Designing a minibinder against Moraxella 8-oxo-dGTP diphosphatase

The binder covers a surface of Moraxella 8-oxo-dGTP diphosphatase made of short strands, their adjoining loops and a helical stretch. It is a 90-residue minibinder that presents its first and fourth helices to this target. All structures and binding outcomes here come from computation, and none has been measured.

Target sequence: MTTKCKTSPKITPVAVAVLRYGDEFLLAIRHAHQHQGGKLEFVGGKIESNETPQTTIIREVGEELGLDISTNSMCEFGQICHDYGDKMVRLYVYEIALTDSQYLDFKDKKFGLDNQALLWLDKMTLLQSDERFPQANQQILVWLDNK

Starting binder: GRKLARQILKAYLEAAFSQLDGSYDEEFKKAIDTFLDIFFQFGPSDDREKVRAGFREEFEKYYLNNPDFDEALKDLLRFLDNIFDLDYSQ

Computed backbone of the complex, before any changes:
């Protein structure tokens, strides 16, 4: 499996938040009408011009979930390059452990602020779900399995 | 596996119905579980008309009008096509 980007086209930088509490991970379900609708995804989004991956993650988690992680520690997993054919994307992937307070306040929410369905999966189930993720995100499962 | 597929579909339905006019209660939870039981008895290898009928029987009464219900059913069928690699789009 290769994570290297091609050398010539414009690369879109994206930040990805692997939100964890203990051995549970928060996923969203892509809207059915979107590209690869129904697949599971980690929260994240395009890194804007005055952002770092970390500030993007804080913004996107706030925007998508209404959850403030500005004071949480972030652990870098790595970077993934993926070729969608019509564009190339570089994913900057970080893991964030939620506090007990954050988890208790959030764990029963059924949808995010864009009305996307939310799902908590334990690590064992998550690692057996690779076919449920877009190809670009599947490398994250490999990293989780190797830790 | 089958447990994960049920978890995904349940999360989808819970999100959809939690967004309806604050009415997510024990009756909705029971309706979701009933539909899931019907779907996993028939869904992956069965007629899409049975899925439509089951969804209508359990959920149509919670929608304000037929266009909203029709859109929800359309989204469900697209969702099932996407995550189960089935031809529910016929």
């Amino acid at each position: 499996m290769t994570t290297k980007c091609k050398t010539s086209p414009k690369i879109t930088p994206v930040a990805v938040a692997v939100l964890r509490y203990g051995d549970e991970f928060l996923l969203a379900i892509r809207h059915a009408h979107q590209h690869q609708g129904g697949k599971l995804e980690f929260v994240g989004g395009k890194i804007e011009s005055n952002e770092t991956p970390q500030t993007t993650i804080i913004r996107e988690v706030g925007e998508e979930l209404g959850l403030d992680i500005s004071t949480n520690s972030m652990c870098e997993f790595g970077q993934i390059c993926h070729d969608y054919g019509d564009k190339m994307v570089r994913l900057y992937v970080y893991e964030i452990a939620l506090t007990d307070s954050q988890y208790l306040d959030f764990k029963d929410k059924k949808f995010g602020l864009d009305n996307q369905a939310l799902l908590w999966l334990d690590k064992m189930t998550l690692l057996q779900s690779d076919e449920r993720f877009p190809q670009a995100n599947q490398q994250i499962l490999v990293w989780l399995d190797n830790k | 596996g089958r447990k994960l597929a049920r978890q995904i579909l349940k999360a989808y339905l819970e999100a959809a119905f939690s967004q309806l006019d604050g009415s997510y209660d024990e009756e909705f939870k029971k309706a979701i579980d009933t539909f899931l039981d019907i779907f996993f008895q028939f869904g992956p290898s069965d007629d899409r008309e049975k899925v439509r009928a089951g969804f209508r029987e359990e959920f149509e009464k919670y929608y304000l009008n037929n266009p909203d219900f029709d859109e929800a059913l359309k989204d469900l069928l697209r969702f099932l096509d996407n995550i189960f690699d089935l031809d529910y789009s016929q």

Mutations are always in the binder. Each mutant is made from, and compared with, the working design, meaning the best so far.

1. Is predicted binding worse or better with A15M/F79W/N82P? Far worse, and the mutant cannot be placed reliably. In the starting binder, A15 rests against target A117, F79 against target I29 and G38, and N82 hydrogen-bonds to the backbone of target A32 and G37. Larger side chains may crowd the first two sites, while proline removes the bonding amide and may distort helix 4.

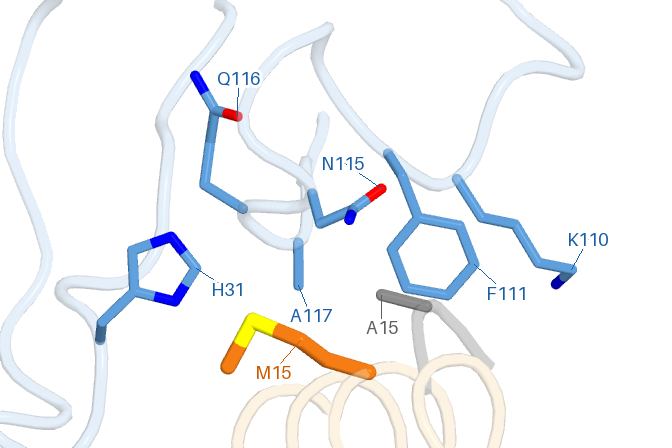
A15M near target K110, F111 and A117, with the old side chain gray, the new one orange and target residues blue. Dashes in these pictures mark polar contacts in a single prediction; the text counts only contacts that most of the models share.

2. Is the modelled effect of Q19R/F28V on affinity enhancing, neutral or detrimental? Enhancing, and this becomes the working design. Like glutamine, R19 lies along target F111 and N115 and bonds to the N115 backbone. Position 28, in helix 2, has no lasting target contact either way. Binder Y12 gains contact with target I29, while binder I83 loses its backbone bond to target R132. The helices may settle differently, but neither mutation can be credited alone.

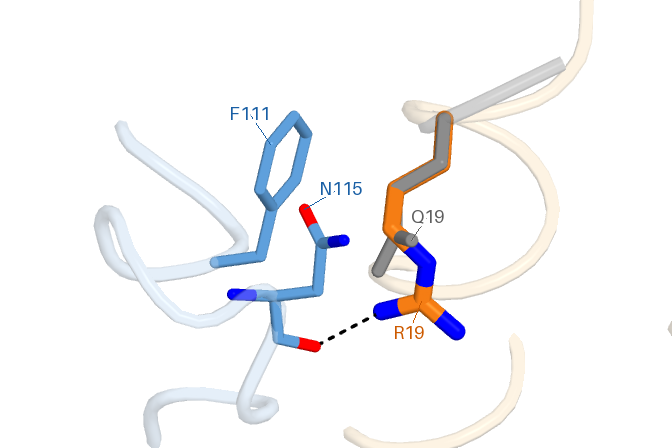
Q19R beside target F111 and N115.

3. Would the binder be expected to bind better or worse after A5T/Q7I/D87H? Better, so all three are carried forward. T5's hydroxyl bonds to target R132, which alanine only grazed, while H87 gives up a salt bridge to that arginine. Position 7 still skims target L119, L121 and T125. Binder F79 leaves target I29, but I8 reaches it, and binder Y12 adds contact with target A117 and a bond to the A32 backbone. A better-seated helix 1 plausibly outweighs the losses.

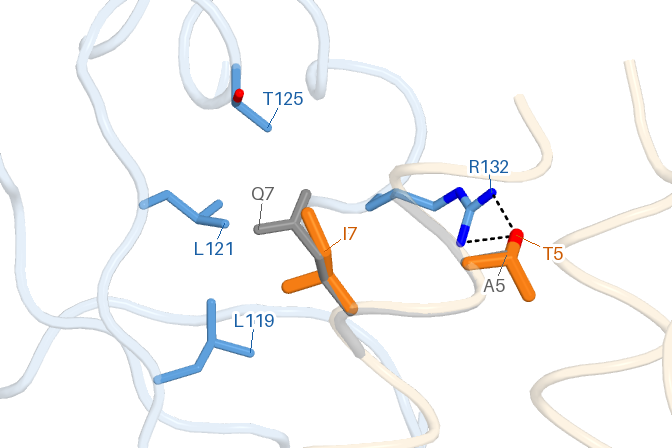
Q7I and A5T with target L119, L121, T125 and R132.

4. How is computed binding affected by S18T/N82V? Very negatively, with no dependable complex. S18 normally touches target K110 and F111. Valine cannot reproduce N82's hydrogen bonds to the backbone of target A32 and G37, which is a likely cost, although the mutations are not tested separately.

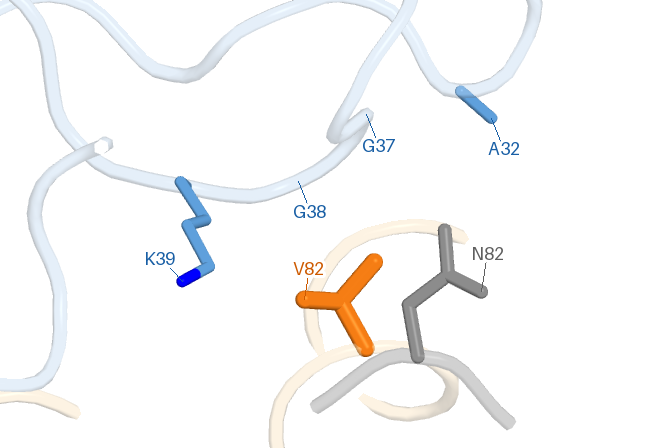
N82V by target A32, G37, G38 and K39.

5. Does Y12I/F79L make predicted binding worse or better? Worse. I12 still meets target I29 but loses the tyrosine's A117 contact and A32 backbone bond. L79 touches target A32 instead of G38. Binder R19 and N82 each lose a backbone bond too, suggesting that the smaller side chains let the interface shift.

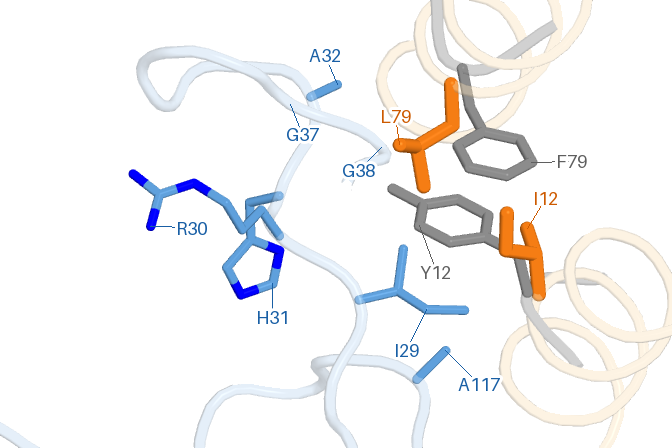
Y12I and F79L among target I29, A32, G38 and A117.

6. Should E14K/R78D enhance affinity, leave it alone or reduce it? The prediction is a reduction. K14 replaces the salt bridge to target K110 with a pairing of like charges. Short D78 only brushes target A32, where arginine lay against A32 and H33. Binder Y12 also loses its hydrogen bond.

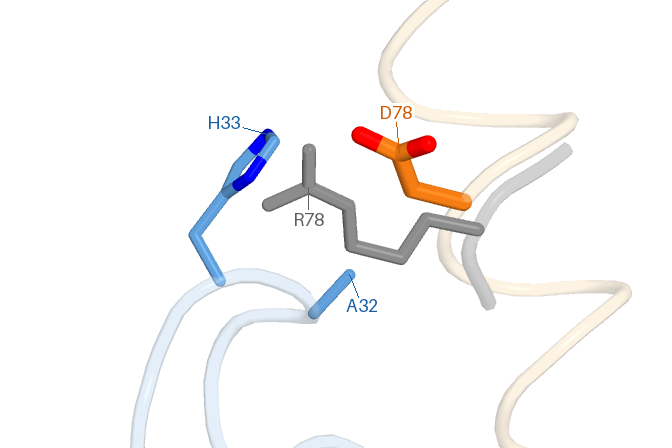
R78D next to target A32 and H33.

7. Would modelled binding be better or worse after D75N/F79Y? Much worse. Position 75 loses its charge and a faint contact with target H33. Y79 keeps target G38 and adds I29, but binder Y12 lets go of target A32 and A117, and binder L86 leaves G38. The added hydroxyl may displace its neighbours, though the lost charge could also matter.

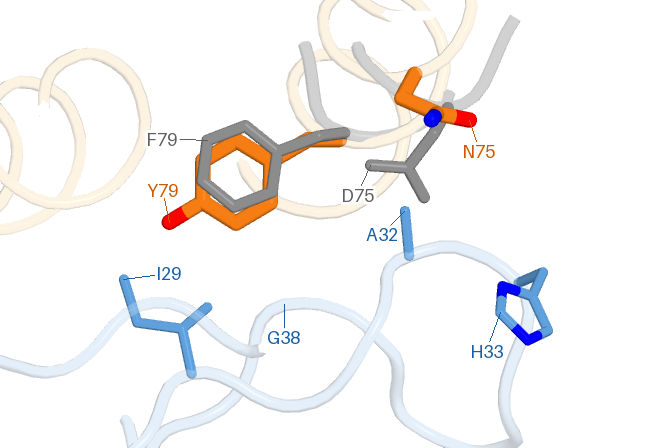
F79Y and D75N with target I29, A32, H33 and G38.

8. How does K3R/S18T/A72S affect the binding prediction? Very negatively. R3 gains a hydrogen bond to target Q128, and position 72 stays clear of the target. However, T18 comes away from target K110 and F111, and binder Y12 loses A32 and A117. Helix 1 seems to sit differently, for reasons the contacts leave open.

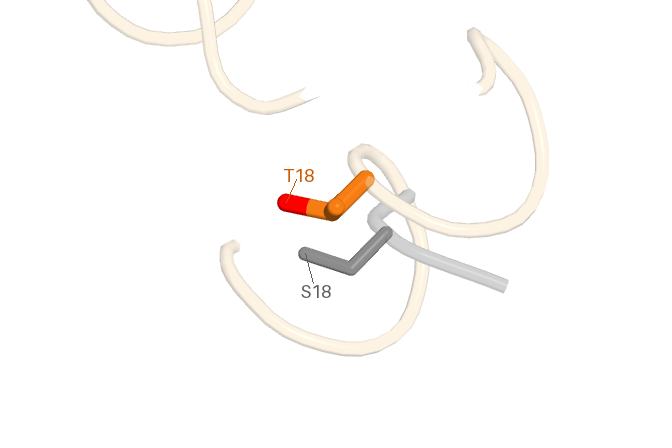
S18T, with the old binder laid onto the new pose and no target residue close enough to draw.

9. Is computed binding worse or better with R78H/F79L/I83L? Worse. H78 and L79 only graze the target's A32–G38 loop, where their longer or broader predecessors made firm contact, and L83 stays marginal. Binder Y12 loses target A32 and A117, and binder L86 loses G38. Helix 4 probably covers the loop less well.

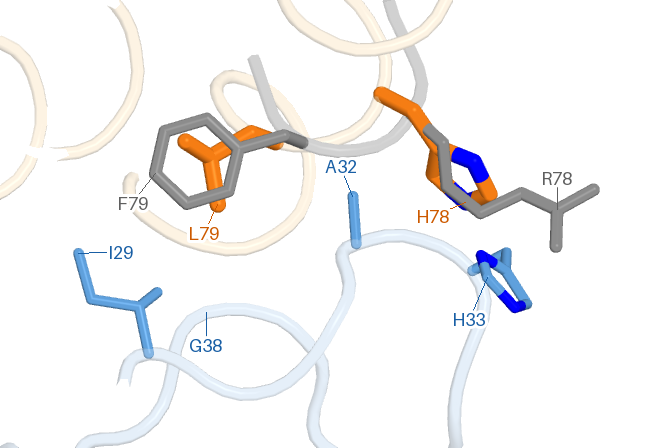
R78H and F79L near target I29, A32, H33 and G38.

10. Is I7V/I83Q/L86F predicted to be enhancing, neutral or detrimental? Strongly detrimental. V7 loses a slight contact with target T125, while Q83 gains hydrogen bonds to target R132 and the G38 backbone. F86 moves to R132, leaving leucine's place against target G38 and K39, and binder Y12 loses its bond. The new polar contacts apparently cannot make up for the altered fit.

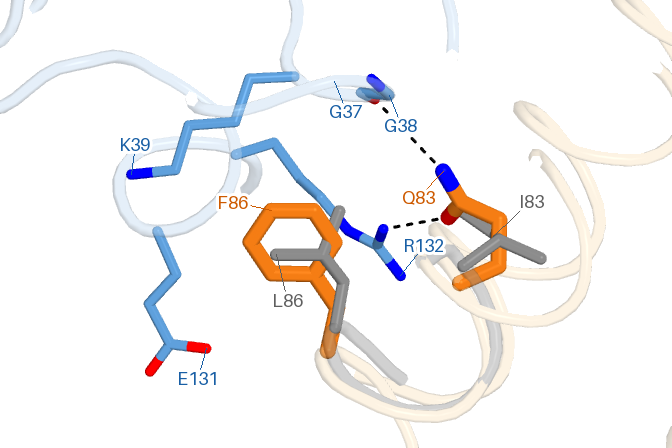
L86F and I83Q around target G38, K39 and R132.

11. Should the binder bind better or worse after I8T/D75N? Far worse in the prediction, which finds no convincing arrangement. I8 normally sits among target I29, L40 and R132, a largely greasy site that should suit a smaller, polar threonine poorly. D75N also appears in mutant 7, so it may contribute.

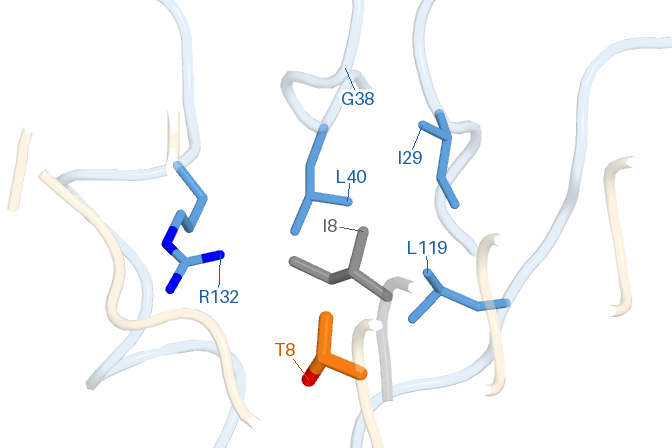
I8T, laid onto the earlier design's pose, with target I29, L40, L119 and R132.

12. How is modelled binding affected by S18N/R19Y? Negatively. N18 keeps target K110 and F111, and Y19 keeps F111 and N115, but the bond to the N115 backbone disappears. A rigid ring may be unable to aim a donor as arginine does. Binder Y12 also leaves target A117.

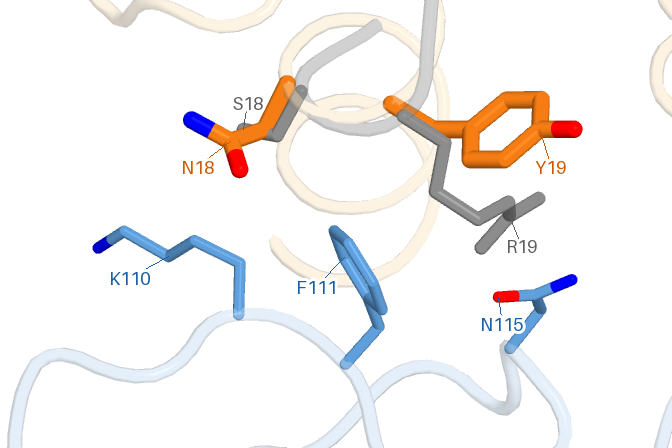
R19Y and S18N beside target K110, F111 and N115.

13. Is predicted binding worse or better with R19T/D75Y? Worse. T19 touches target F111 and N115 but seems too short for the backbone bond. Y75 makes firmer contact with target H33 than aspartate did, while binder Y12 loses A32 and A117.

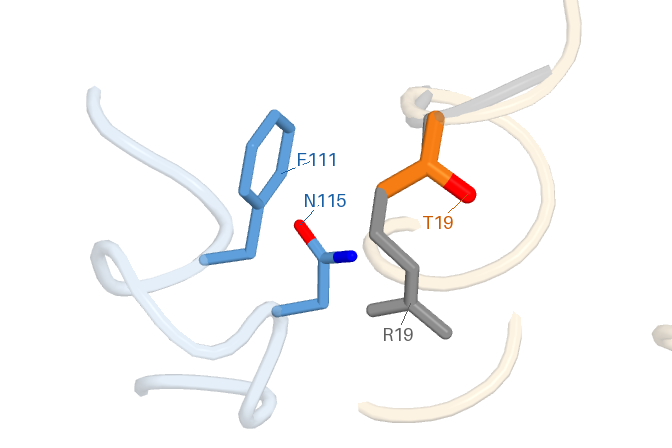
R19T by target F111 and N115.

14. How would the computed effect of I7R/Y12L/A15I be classified? Strongly detrimental, with no trustworthy placement. R7 brings a charge near target L119 and L121, L12 cannot make tyrosine's bond to target A32, and I15 adds bulk where alanine fits against target K110 and A117. Any of these could be responsible.

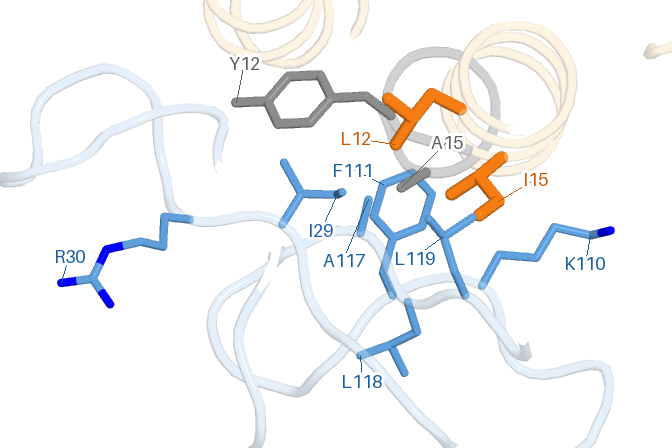
Y12L and A15I with target I29, K110, F111 and A117.

15. Would binding be expected to get better or worse after A11W/R78V? Much worse. W11 extends alanine's contact with target L119 to L118 and W120 and bonds to the L118 backbone. V78 retains target A32 and H33. Despite further gains elsewhere, binder I8 loses target I29, Y12 its hydrogen bond and E14 its salt bridge. The large ring may lever helix 1 out of position.

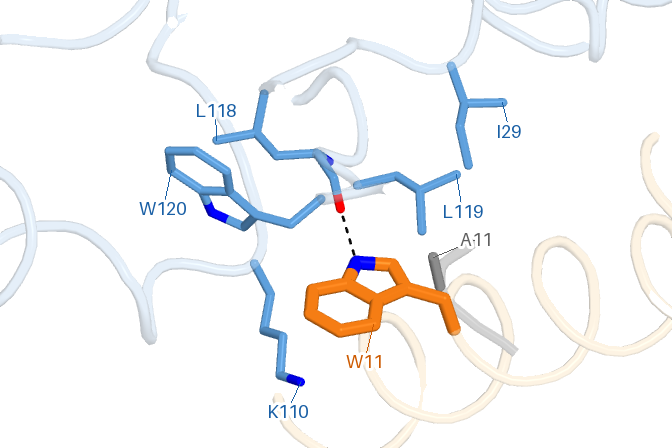
A11W near target K110, L118, L119 and W120.

16. How does A15L/F79L affect predicted binding? Very negatively, and no reliable complex emerges. Mutants 5 and 9 still dock with F79L, which points toward L15. As with methionine and isoleucine, the space by target K110 and A117 appears too tight.

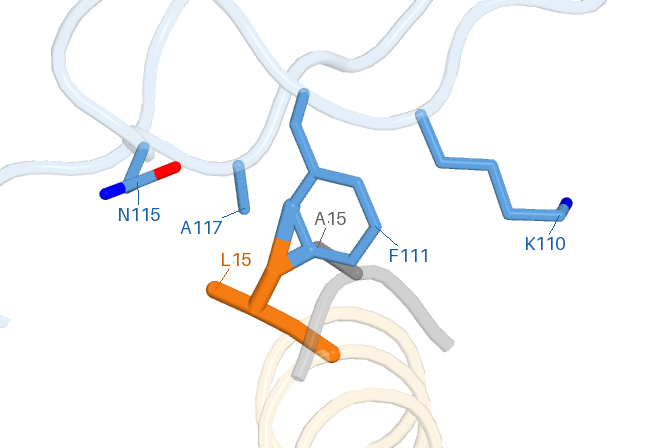
A15L among target K110, F111, N115 and A117.

17. Is modelled binding worse or better with I7L/S18T/R19K? Neither; it is about the same, and the working design stays. L7 skims the same target residues, T18 holds target K110 and F111, and K19, another long, flexible donor, preserves the N115 backbone bond. S18T can therefore be tolerated, and probably does not explain mutants 4 and 8 alone.

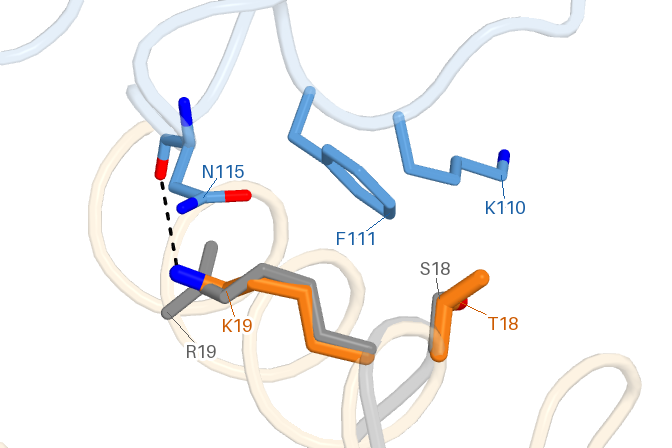
R19K and S18T with target K110, F111 and N115.

18. Is the expected effect of A11E/R78H enhancing, neutral or detrimental? Strongly detrimental. E11 still touches target L119, now setting a charge against a hydrophobic side chain, and H78 retains target A32 and H33. Binder I8, Y12 and E14 suffer the same losses as in mutant 15, suggesting that position 11 needs to stay small, although both mutants also replace R78.

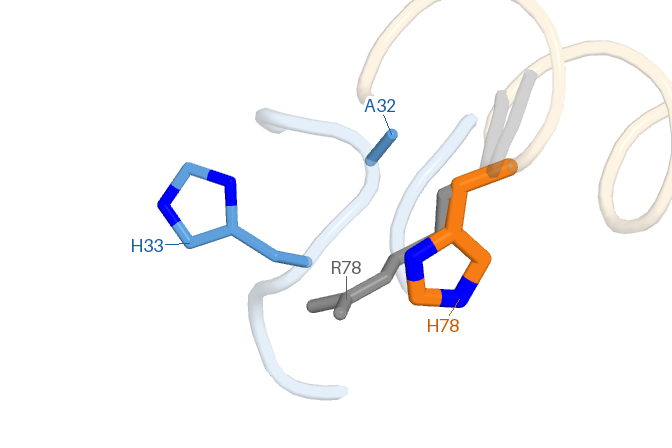
R78H beside target A32 and H33.

19. Would the binder be predicted to bind better or worse after L4Y/D75N/N82R? Far worse, with its position left uncertain. Tyrosine may crowd L4's site against target S129 and R132, and arginine is probably too long to copy N82's bonds to target A32 and G37. The recurring D75N again clouds the cause.

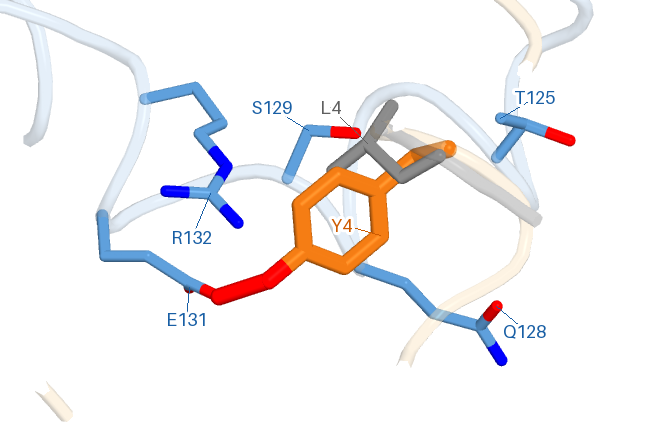
L4Y near target T125, Q128, S129 and R132.

The best design overall is mutant 3, which carries A5T/Q7I/Q19R/F28V/D87H. It has a confidently modelled interface and is predicted to bind far better than the start.

Final binder: GRKLTRIILKAYLEAAFSRLDGSYDEEVKKAIDTFLDIFFQFGPSDDREKVRAGFREEFEKYYLNNPDFDEALKDLLRFLDNIFDLHYSQ

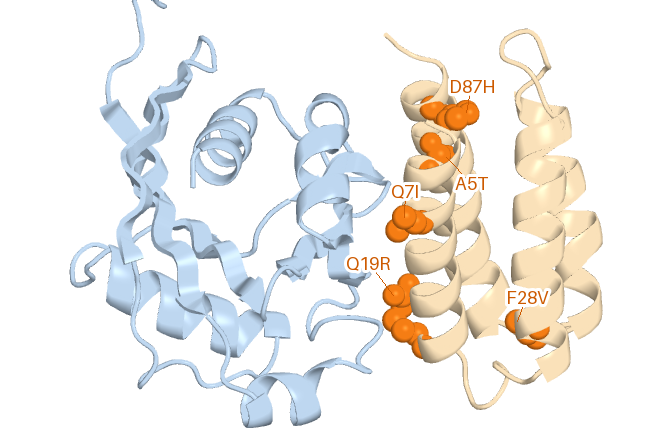
The final complex, with the target pale blue, the binder pale orange and side chains that differ from the start as orange spheres.

Since every mutant combines changes, the preferences at single positions are inferences. On binder helix 1, the predictions favor aliphatic L4 and I8 against target S129, R132, I29 and L40, with a hydroxyl at 5 for R132. They favor alanine at 11 and 15, against target L119 and A117, and tyrosine at 12 to span I29, A117 and the A32 backbone. Position 14 suits an acid facing target K110, 18 a small polar residue, and 19 a long donor such as arginine or lysine for the N115 backbone.

On binder helix 4, they favor R78, F79, N82 and L86 along the target loop from A32 to K39, with the N82 amide bonding to its backbone. Keeping D75 is prudent, though its light contacts do not explain why. The predictions argue against bulk at 11 or 15, polarity at 8, positive charge at 14, replacing N82, and new contacts gained at the cost of Y12's.